# Editing a nanobody against the ribonuclease P protein

The starting design is a nanobody that rests its CDR1 and CDR3 loops against the ribonuclease P protein component of Thermodesulfitimonas autotrophica.

Target sequence: MILAARGRRGAWNLTRLSEQEFARVFRKGKRATAGAVVVYRAANGGIGPRVGVAVSRKVGKAVRRNRIRRLLREAFRCNPDWFETGYDYVLLARETAAGEGYQDIARQVREALRRLT

Starting nanobody: QVQLQESGGGLVQAGGSLRLSCAASGRTFLIYAIGWFRQAPGKEREFVAAIDWSDGSTKYVDSVKGRFTISRDNSKNTVYLEMNSLKPEDTAVYYCGAIDIGGFFSDDEKDYDYWGQGTQVTVSS

In silico complex, binder last:
């Protein structure tokens, strides 16, 4: 099967931030927490939403962290309308995310986003 | 990874002042907070002060309030501990530690993910 050129609900480049963009969001952004998820956001000057993901080392080993990264990316991929244009976001999973499934992660992402507004 | 390097320790007379520095390097965007701890001979490591990397909020142990100030220079990735009115009981090895971006603002050493090697502060009477 040929790899899809774009994601299910939008351009794949909207899910990636450079290291410099991560740093800016962490330093300048506002944060809110829901359960095991922390969401940061910072204004980005009028471009569409860009979403990065991060997972605490305390979640576990690389396999466990990669699984949680995938769940966070999926929350954005499946719900792009939760994210406002003009902002960069970082979705961060804390230690207590280690055992959670998609539905719980997505709910926590939505709740944390709600708390930022 | 994040690396931390303390400096600024030394010998000082009681009532004097000293400024410690904690320089962070590596992937410093992964830092949520930096804290200072100290350990006197024969004692356990105890919390001194911490600063939140994003909003600059601070926390101090009661015994240093009013005498010590923690601050941050974002352009240099460095946290300072300005120590005034020093007392002999402030004598210890001072360590800086960092909480990873996924943690909580904390005064508990178990919540700190990275540590420096320490700098000696000696306060003589």
């Amino acid at each position: 099967m040929i790899l899809a050129a774009r994601g299910r609900r939008g351009a794949w480049n909207l899910t990636r931030l450079s290291e410099q963009e991560f740093a800016r969001v962490f330093r300048k952004g506002k944060r809110a927490t829901a359960g095991a998820v922390v969401v940061y956001r910072a204004a980005n000057g009028g471009i569409g939403p860009r979403v990065g993901v991060a997972v605490s080392r305390k979640v576990g080993k690389a396999v466990r962290r990669n699984r949680i990264r995938r769940l966070l990316r999926e929350a954005f991929r499946c719900n792009p309308d939760w994210f406002e244009t003009g902002y960069d976001y970082v979705l961060l999973a804390r230690e207590t995310a280690a055992g959670e499934g998609y539905q719980d992660i997505a709910r926590q992402v939505r709740e944390a986003l709600r708390r930022l507004t | 990874q994040v690396q931390l390097q303390e400096s600024g320790g030394g010998l000082v007379q009681a009532g004097g002042s000293l400024r410690l520095s904690c320089a962070a390097s590596g992937r410093t965007f992964l830092i949520y907070a930096i804290g200072w701890f100290r350990q006197a001979p024969g004692k356990e490591r105890e919390f001194v002060a911490a600063i939140d990397w994003s909003d600059g909020s601070t926390k101090y142990v009661d015994s240093v309030k009013g005498r010590f100030t923690i601050s941050r220079d974002n352009s240099k990735n460095t946290v300072y501990l300005e120590m005034n009115s020093l007392k002999p009981e402030d004598t210890a090895v001072y360590y800086c530690g960092a909480i990873d971006i996924g943690g909580f603002f904390s005064d508990d050493e178990k919540d700190y993910d990275y540590w420096g090697q320490g700098t000696q502060v000696t306060v003589s009477s």

All structures and binding changes here are computed, not measured in the lab. Numbering is sequential along each chain and follows no antibody scheme.

In CDR1, binder Phe29 lies against a target helix, and binder Arg27 pairs with target Glu19. In CDR3, binder Ile101 meets target Phe26 and Leu92, where helix and sheet adjoin, while binder Asp113 forms salt bridges with target Arg57 and Lys58. Each round edits the template, the best nanobody so far.

## Round 1: Phe29 to Asp, Tyr32 to Arg, Ile101 to Phe

Aspartate goes in place of Phe29, arginine in place of Tyr32 and phenylalanine in place of Ile101. The originals touch the target's helix, its Arg31, and its Phe26 and Leu92, respectively. The modelled interaction gets weaker, with no reliable pose, and the blame cannot be divided among the edits.

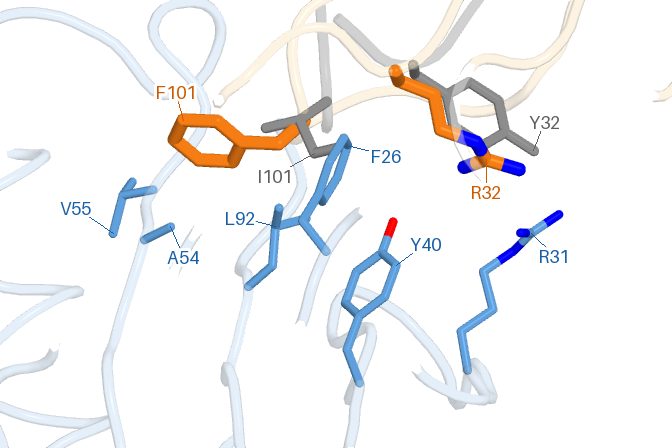
Binder edits Phe101 and Arg32 near target Phe26, Arg31 and Leu92, with old side chains gray, new ones orange and target residues blue. Each close-up shows one of several predicted models, with close polar atoms joined by dashes; some don't hold up in repeat predictions, and the text doesn't count them.

## Round 2: Tyr32 and Asp100 to Ile

Isoleucine goes in place of both Tyr32, which hydrogen-bonds to target Arg31, and Asp100, which grazes target Ser56 and Arg57. Predicted affinity is lower. The pose is uncertain, but greasy side chains may suit these polar surroundings poorly.

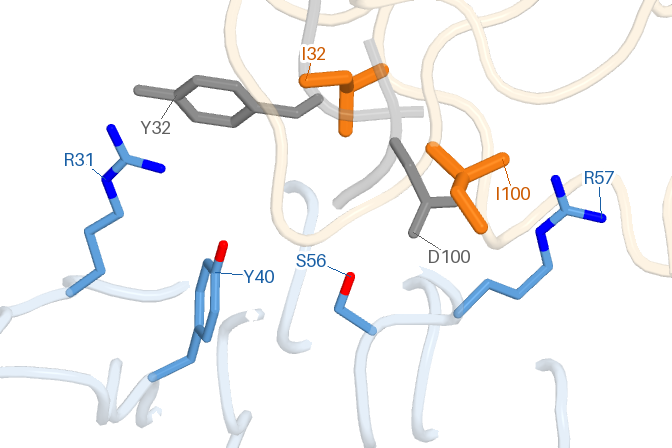
Binder edits Ile32 and Ile100, with target Arg31, Tyr40, Ser56 and Arg57.

## Round 3: Phe29 to Tyr

The only edit is tyrosine in place of Phe29, whose ring rests on target Glu19, Phe22, Ala23 and Phe26. This is expected to hurt. No dependable pose emerges; perhaps the site cannot comfortably bury an added hydroxyl.

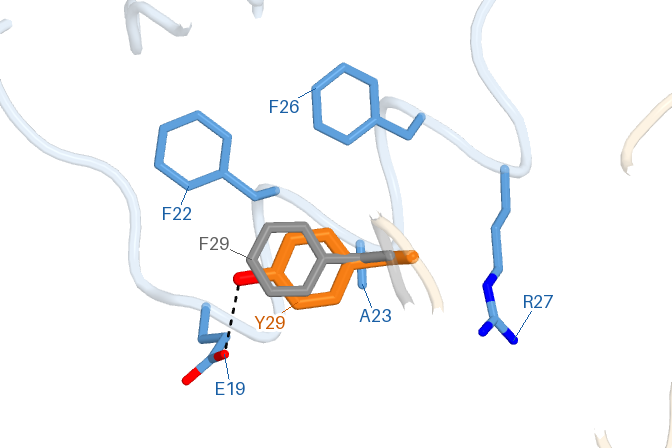
Tyrosine in place of binder Phe29, beside target Phe22 and Phe26.

## Round 4: Ile31 and Ile101 to Val

Valine goes in place of Ile31, which has no lasting target contact, and Ile101, which leans on target Phe26 and Leu92. The modelled interaction gets stronger, and this becomes the template.

Binder Val101 keeps those partners, adds target Tyr40, and makes backbone hydrogen bonds to target Arg31 and Tyr40. A shorter side chain may let CDR3 settle closer, though binder Val31, still without steady contact, could contribute indirectly.

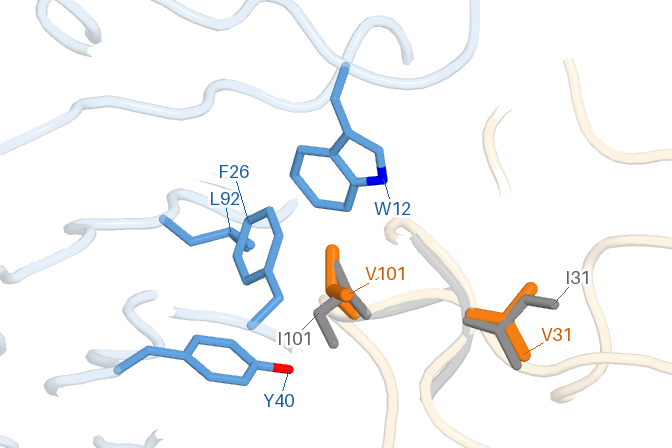
Binder edits Val101 and Val31, the old binder overlaid on the new pose, with target Phe26, Tyr40 and Leu92.

## Round 5: Arg27 to Pro, Phe29 to Trp

The binder takes proline in place of Arg27, the partner of target Glu19, and tryptophan in place of helix-facing Phe29. Predicted affinity is far lower, and no convincing pose remains. Lost charge, a constrained loop or an oversized ring could each be responsible.

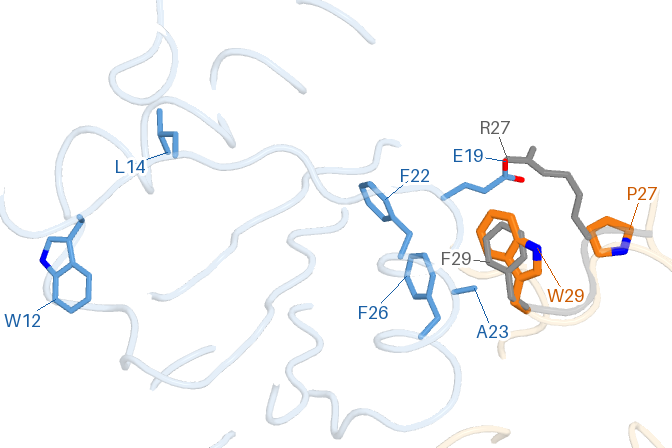
Binder edits Trp29 and Pro27, with target Glu19, Phe22 and Phe26.

## Round 6: Phe29 to Tyr, Tyr32 to Glu, Phe104 to Trp

This round puts tyrosine in place of Phe29 on the target helix, glutamate in place of Tyr32 against target Arg31, and tryptophan in place of Phe104 over target Thr33 and Arg94. The combination is computed to be strongly unfavorable. Its placement is unreliable, though round 3 makes the tyrosine a suspect.

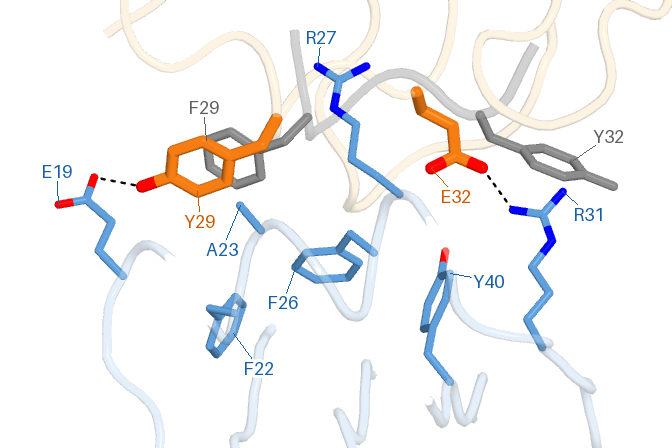
Binder edits Tyr29 and Glu32, with target Phe26, Arg31 and Tyr40.

## Round 7: Tyr32 to Gln, Ser54 to Asn, Asp100 to Glu

Glutamine goes in place of Tyr32, asparagine in place of Ser54 in CDR2, and glutamate in place of Asp100. In the template, the originals respectively lean on target Arg31, brush target Arg27 and hydrogen-bond to target Trp12. Predicted affinity is higher, and all three edits carry forward.

Binder Gln32 hydrogen-bonds to target Arg31 and Tyr40, and binder Asn54 to the backbone of target Phe26 and Arg27. Binder Glu100 only skims target Ser56 and Arg57, and binder Val101 loses its backbone bonds as neighboring Gly102 gains one to target Tyr40. The amides, able to donate and accept hydrogen bonds, plausibly explain the gain, but no edit is isolated here.

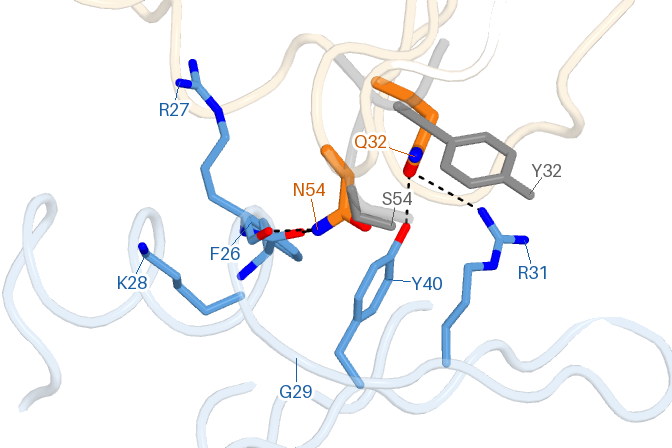
Binder edits Asn54 and Gln32, with target Phe26, Arg27, Arg31 and Tyr40.

## Round 8: Phe29 to Leu, Asn54 to Ser, Gly103 to Ser

Leucine goes in place of Phe29, and serine in place of both Asn54 and Gly103. The first two originals engage the target helix, while the glycine's backbone bonds to target Arg31. The modelled interaction gets much weaker. With no trustworthy pose, lost packing, lost hydrogen bonds and a crowded loop all remain possible causes.

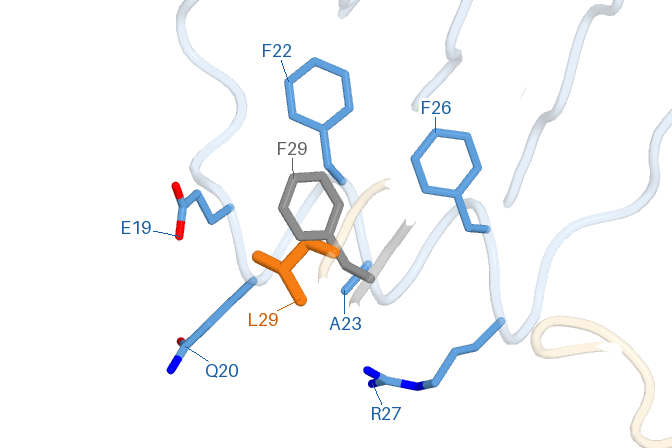
Leucine in place of binder Phe29, near target Phe22, Ala23 and Phe26.

## Round 9: Phe29 to Ile

Isoleucine goes in place of Phe29, which spans target Glu19, Phe22, Ala23 and Phe26. The edit is computed to be unfavorable. Isoleucine retains target Glu19 and Ala23 but misses both phenylalanines, suggesting that the ring's reach matters. Binder Gly102 also loses its backbone bond to target Arg94.

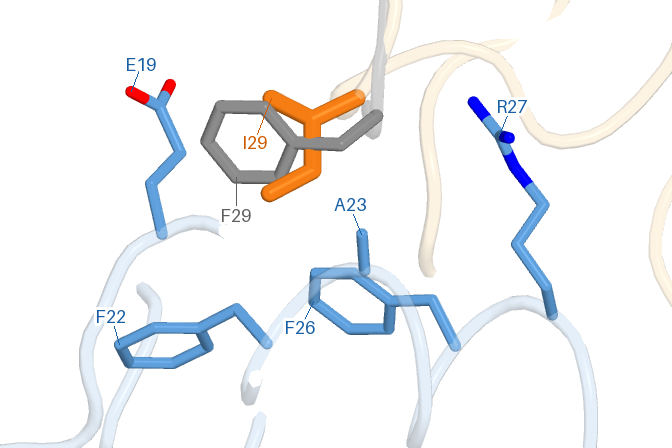
Isoleucine in place of binder Phe29, with target Glu19, Phe22, Ala23 and Phe26.

## Round 10: Phe29 to Ser, Leu30 to Ile

Serine goes in place of Phe29 on that same patch, and isoleucine in place of Leu30, which lacks steady target contact. Predicted affinity is lower. The serine hydrogen-bonds to target Glu19 and touches target Ala23, probably a poor trade for aromatic packing. Binder Ile30 finds no partner, and binder Phe104 leaves target Thr33.

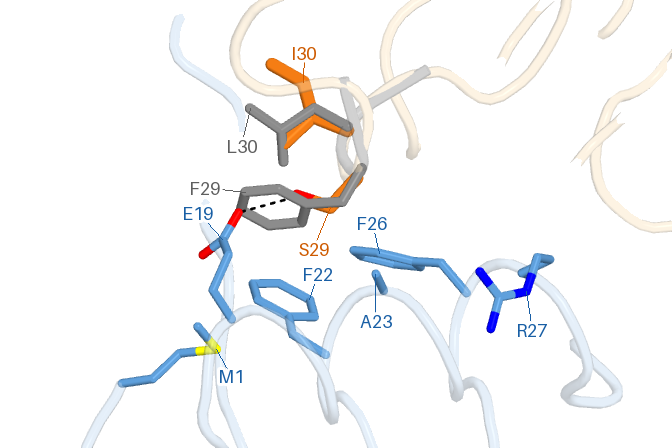
Binder edits Ser29 and Ile30, with target Glu19, Ala23 and Phe26.

## Round 11: Phe105 to Leu

Leucine goes in place of Phe105, a CDR3 residue with no persistent target contact. The edit is expected to help and joins the template. The leucine makes no steady contact either; elsewhere, binder Gln32 settles against target Arg31 and binder Gln1 leaves target Arg57. These contacts do not clearly explain the gain.

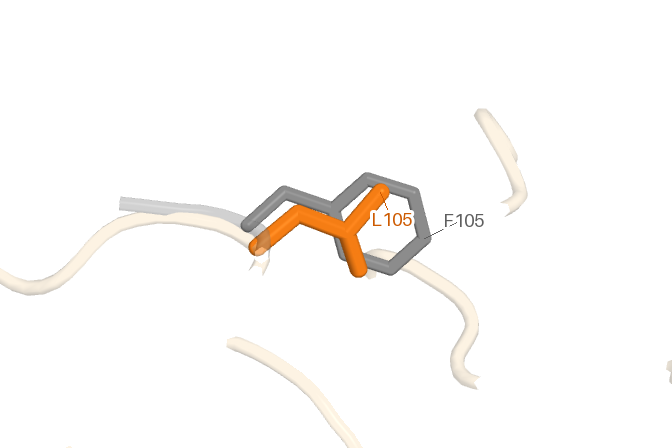
Leucine in place of binder Phe105, with no target residue close enough to draw.

## Round 12: Thr28 to Asp, Phe29 and Gly103 to Leu

Aspartate goes in place of Thr28, whose backbone bonds to target Arg27. Leucine goes in place of both Phe29, on the target helix, and Gly103, bonded to target Arg31. Together they are expected to hurt badly. The pose is unresolved, but as in round 8, losing both ring and glycine may unseat both loops.

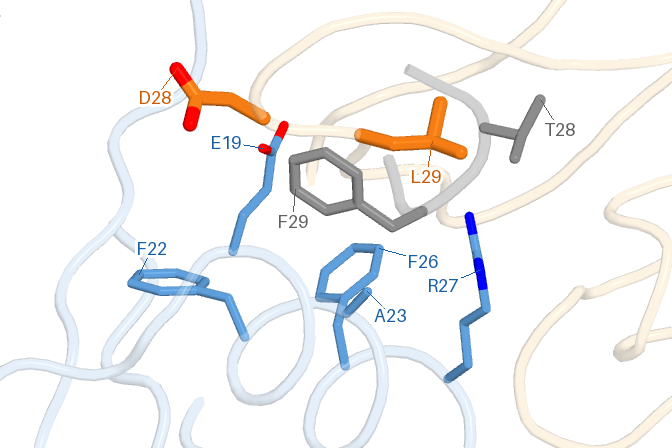
Binder edits Leu29 and Asp28, with target Phe22, Phe26 and Arg27.

## Round 13: Phe29 to Asp, Val101 to Tyr

The edits are aspartate in place of helix-facing Phe29 and tyrosine in place of Val101, which touches target Phe26 and Leu92. Predicted affinity is far lower, with no credible pose. A charge on a largely nonpolar patch and bulk in a tight space are plausible causes.

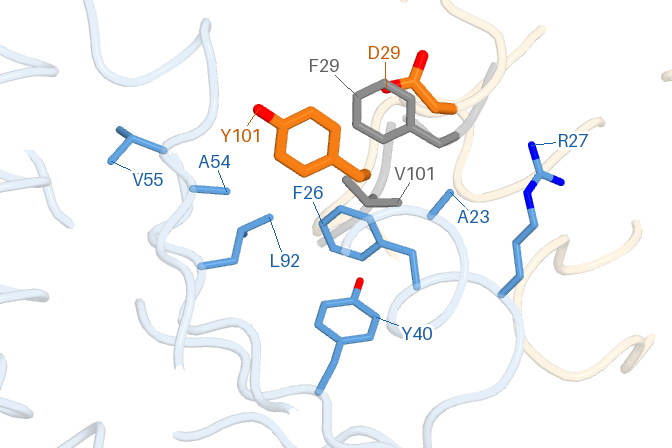
Binder edits Asp29 and Tyr101, with target Phe26, Tyr40 and Leu92.

## Round 14: Asp52 to Tyr, Phe104 to Leu

Tyrosine goes in place of Asp52, which grazes target Arg31 from CDR2, and leucine in place of Phe104, which covers target Arg31, Thr33 and Arg94. The modelled interaction gets much weaker.

Both newcomers merely brush target Arg31, and binder Asn54 loses its bonds to target Phe26 and Arg27. A new salt bridge from binder Glu100 to target Arg57 does not compensate. A flat ring probably suits the arginines better than leucine does, though the tyrosine may share the blame.

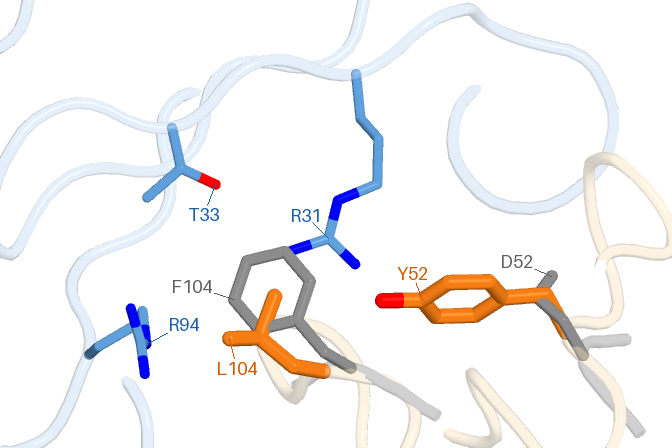
Binder edits Leu104 and Tyr52, with target Arg31, Thr33 and Arg94.

## Round 15: Asn54 to Ile

Isoleucine goes in place of Asn54, which bonds to the backbone of target Phe26, Arg27 and Gly29 at the helix's end. This is computed to be unfavorable. Isoleucine simply rests on target Arg27, which loses its contacts with binder Thr28 and Trp53. The exposed backbone apparently prefers a hydrogen-bonding side chain.

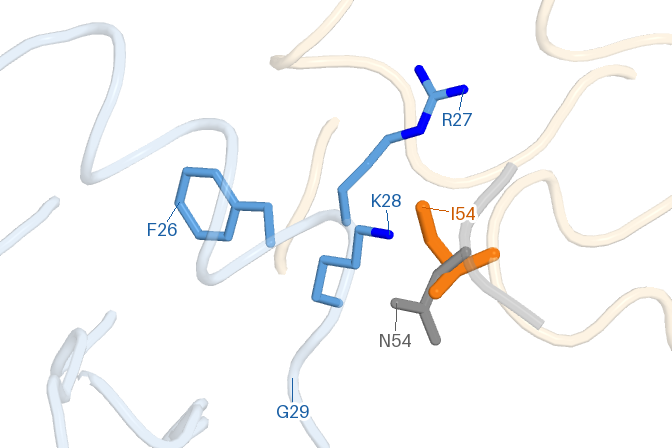
Isoleucine in place of binder Asn54, beside target Phe26, Arg27 and Gly29.

## The final design

The best design is the template from round 11, carrying Val31, Gln32, Asn54, Glu100, Val101 and Leu105. Its predicted affinity is far higher than the starting design's, and its interface is modelled with confidence.

Final nanobody: QVQLQESGGGLVQAGGSLRLSCAASGRTFLVQAIGWFRQAPGKEREFVAAIDWNDGSTKYVDSVKGRFTISRDNSKNTVYLEMNSLKPEDTAVYYCGAIEVGGFLSDDEKDYDYWGQGTQVTVSS

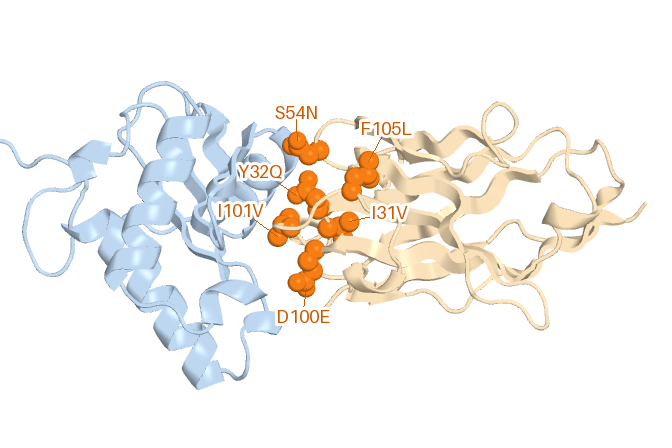
The final complex, target pale blue and binder pale orange, with side chains that differ from the start as orange spheres.

## What this target wants

Along the target helix, the predictions favor phenylalanine at binder position 29, reaching target Phe22 and Phe26, and asparagine at 54, bonding to the backbone. Single edits support both choices.

Across the sheet, on evidence from combined edits, they favor glutamine at binder position 32, a compact valine at 101, glycine at 103 and phenylalanine at 104. Leucine is preferred to phenylalanine at 105, despite lacking steady contact. The final model also keeps salt bridges from binder Arg27 to target Glu19 and from binder Asp113 to target Lys58.

The predictions argue against replacing binder Phe29, even with tyrosine, and against trading the amide at 54 for a hydrophobic side chain. More tentatively, they disfavor added bulk at binder positions 101 and 103, and losing the ring at 104.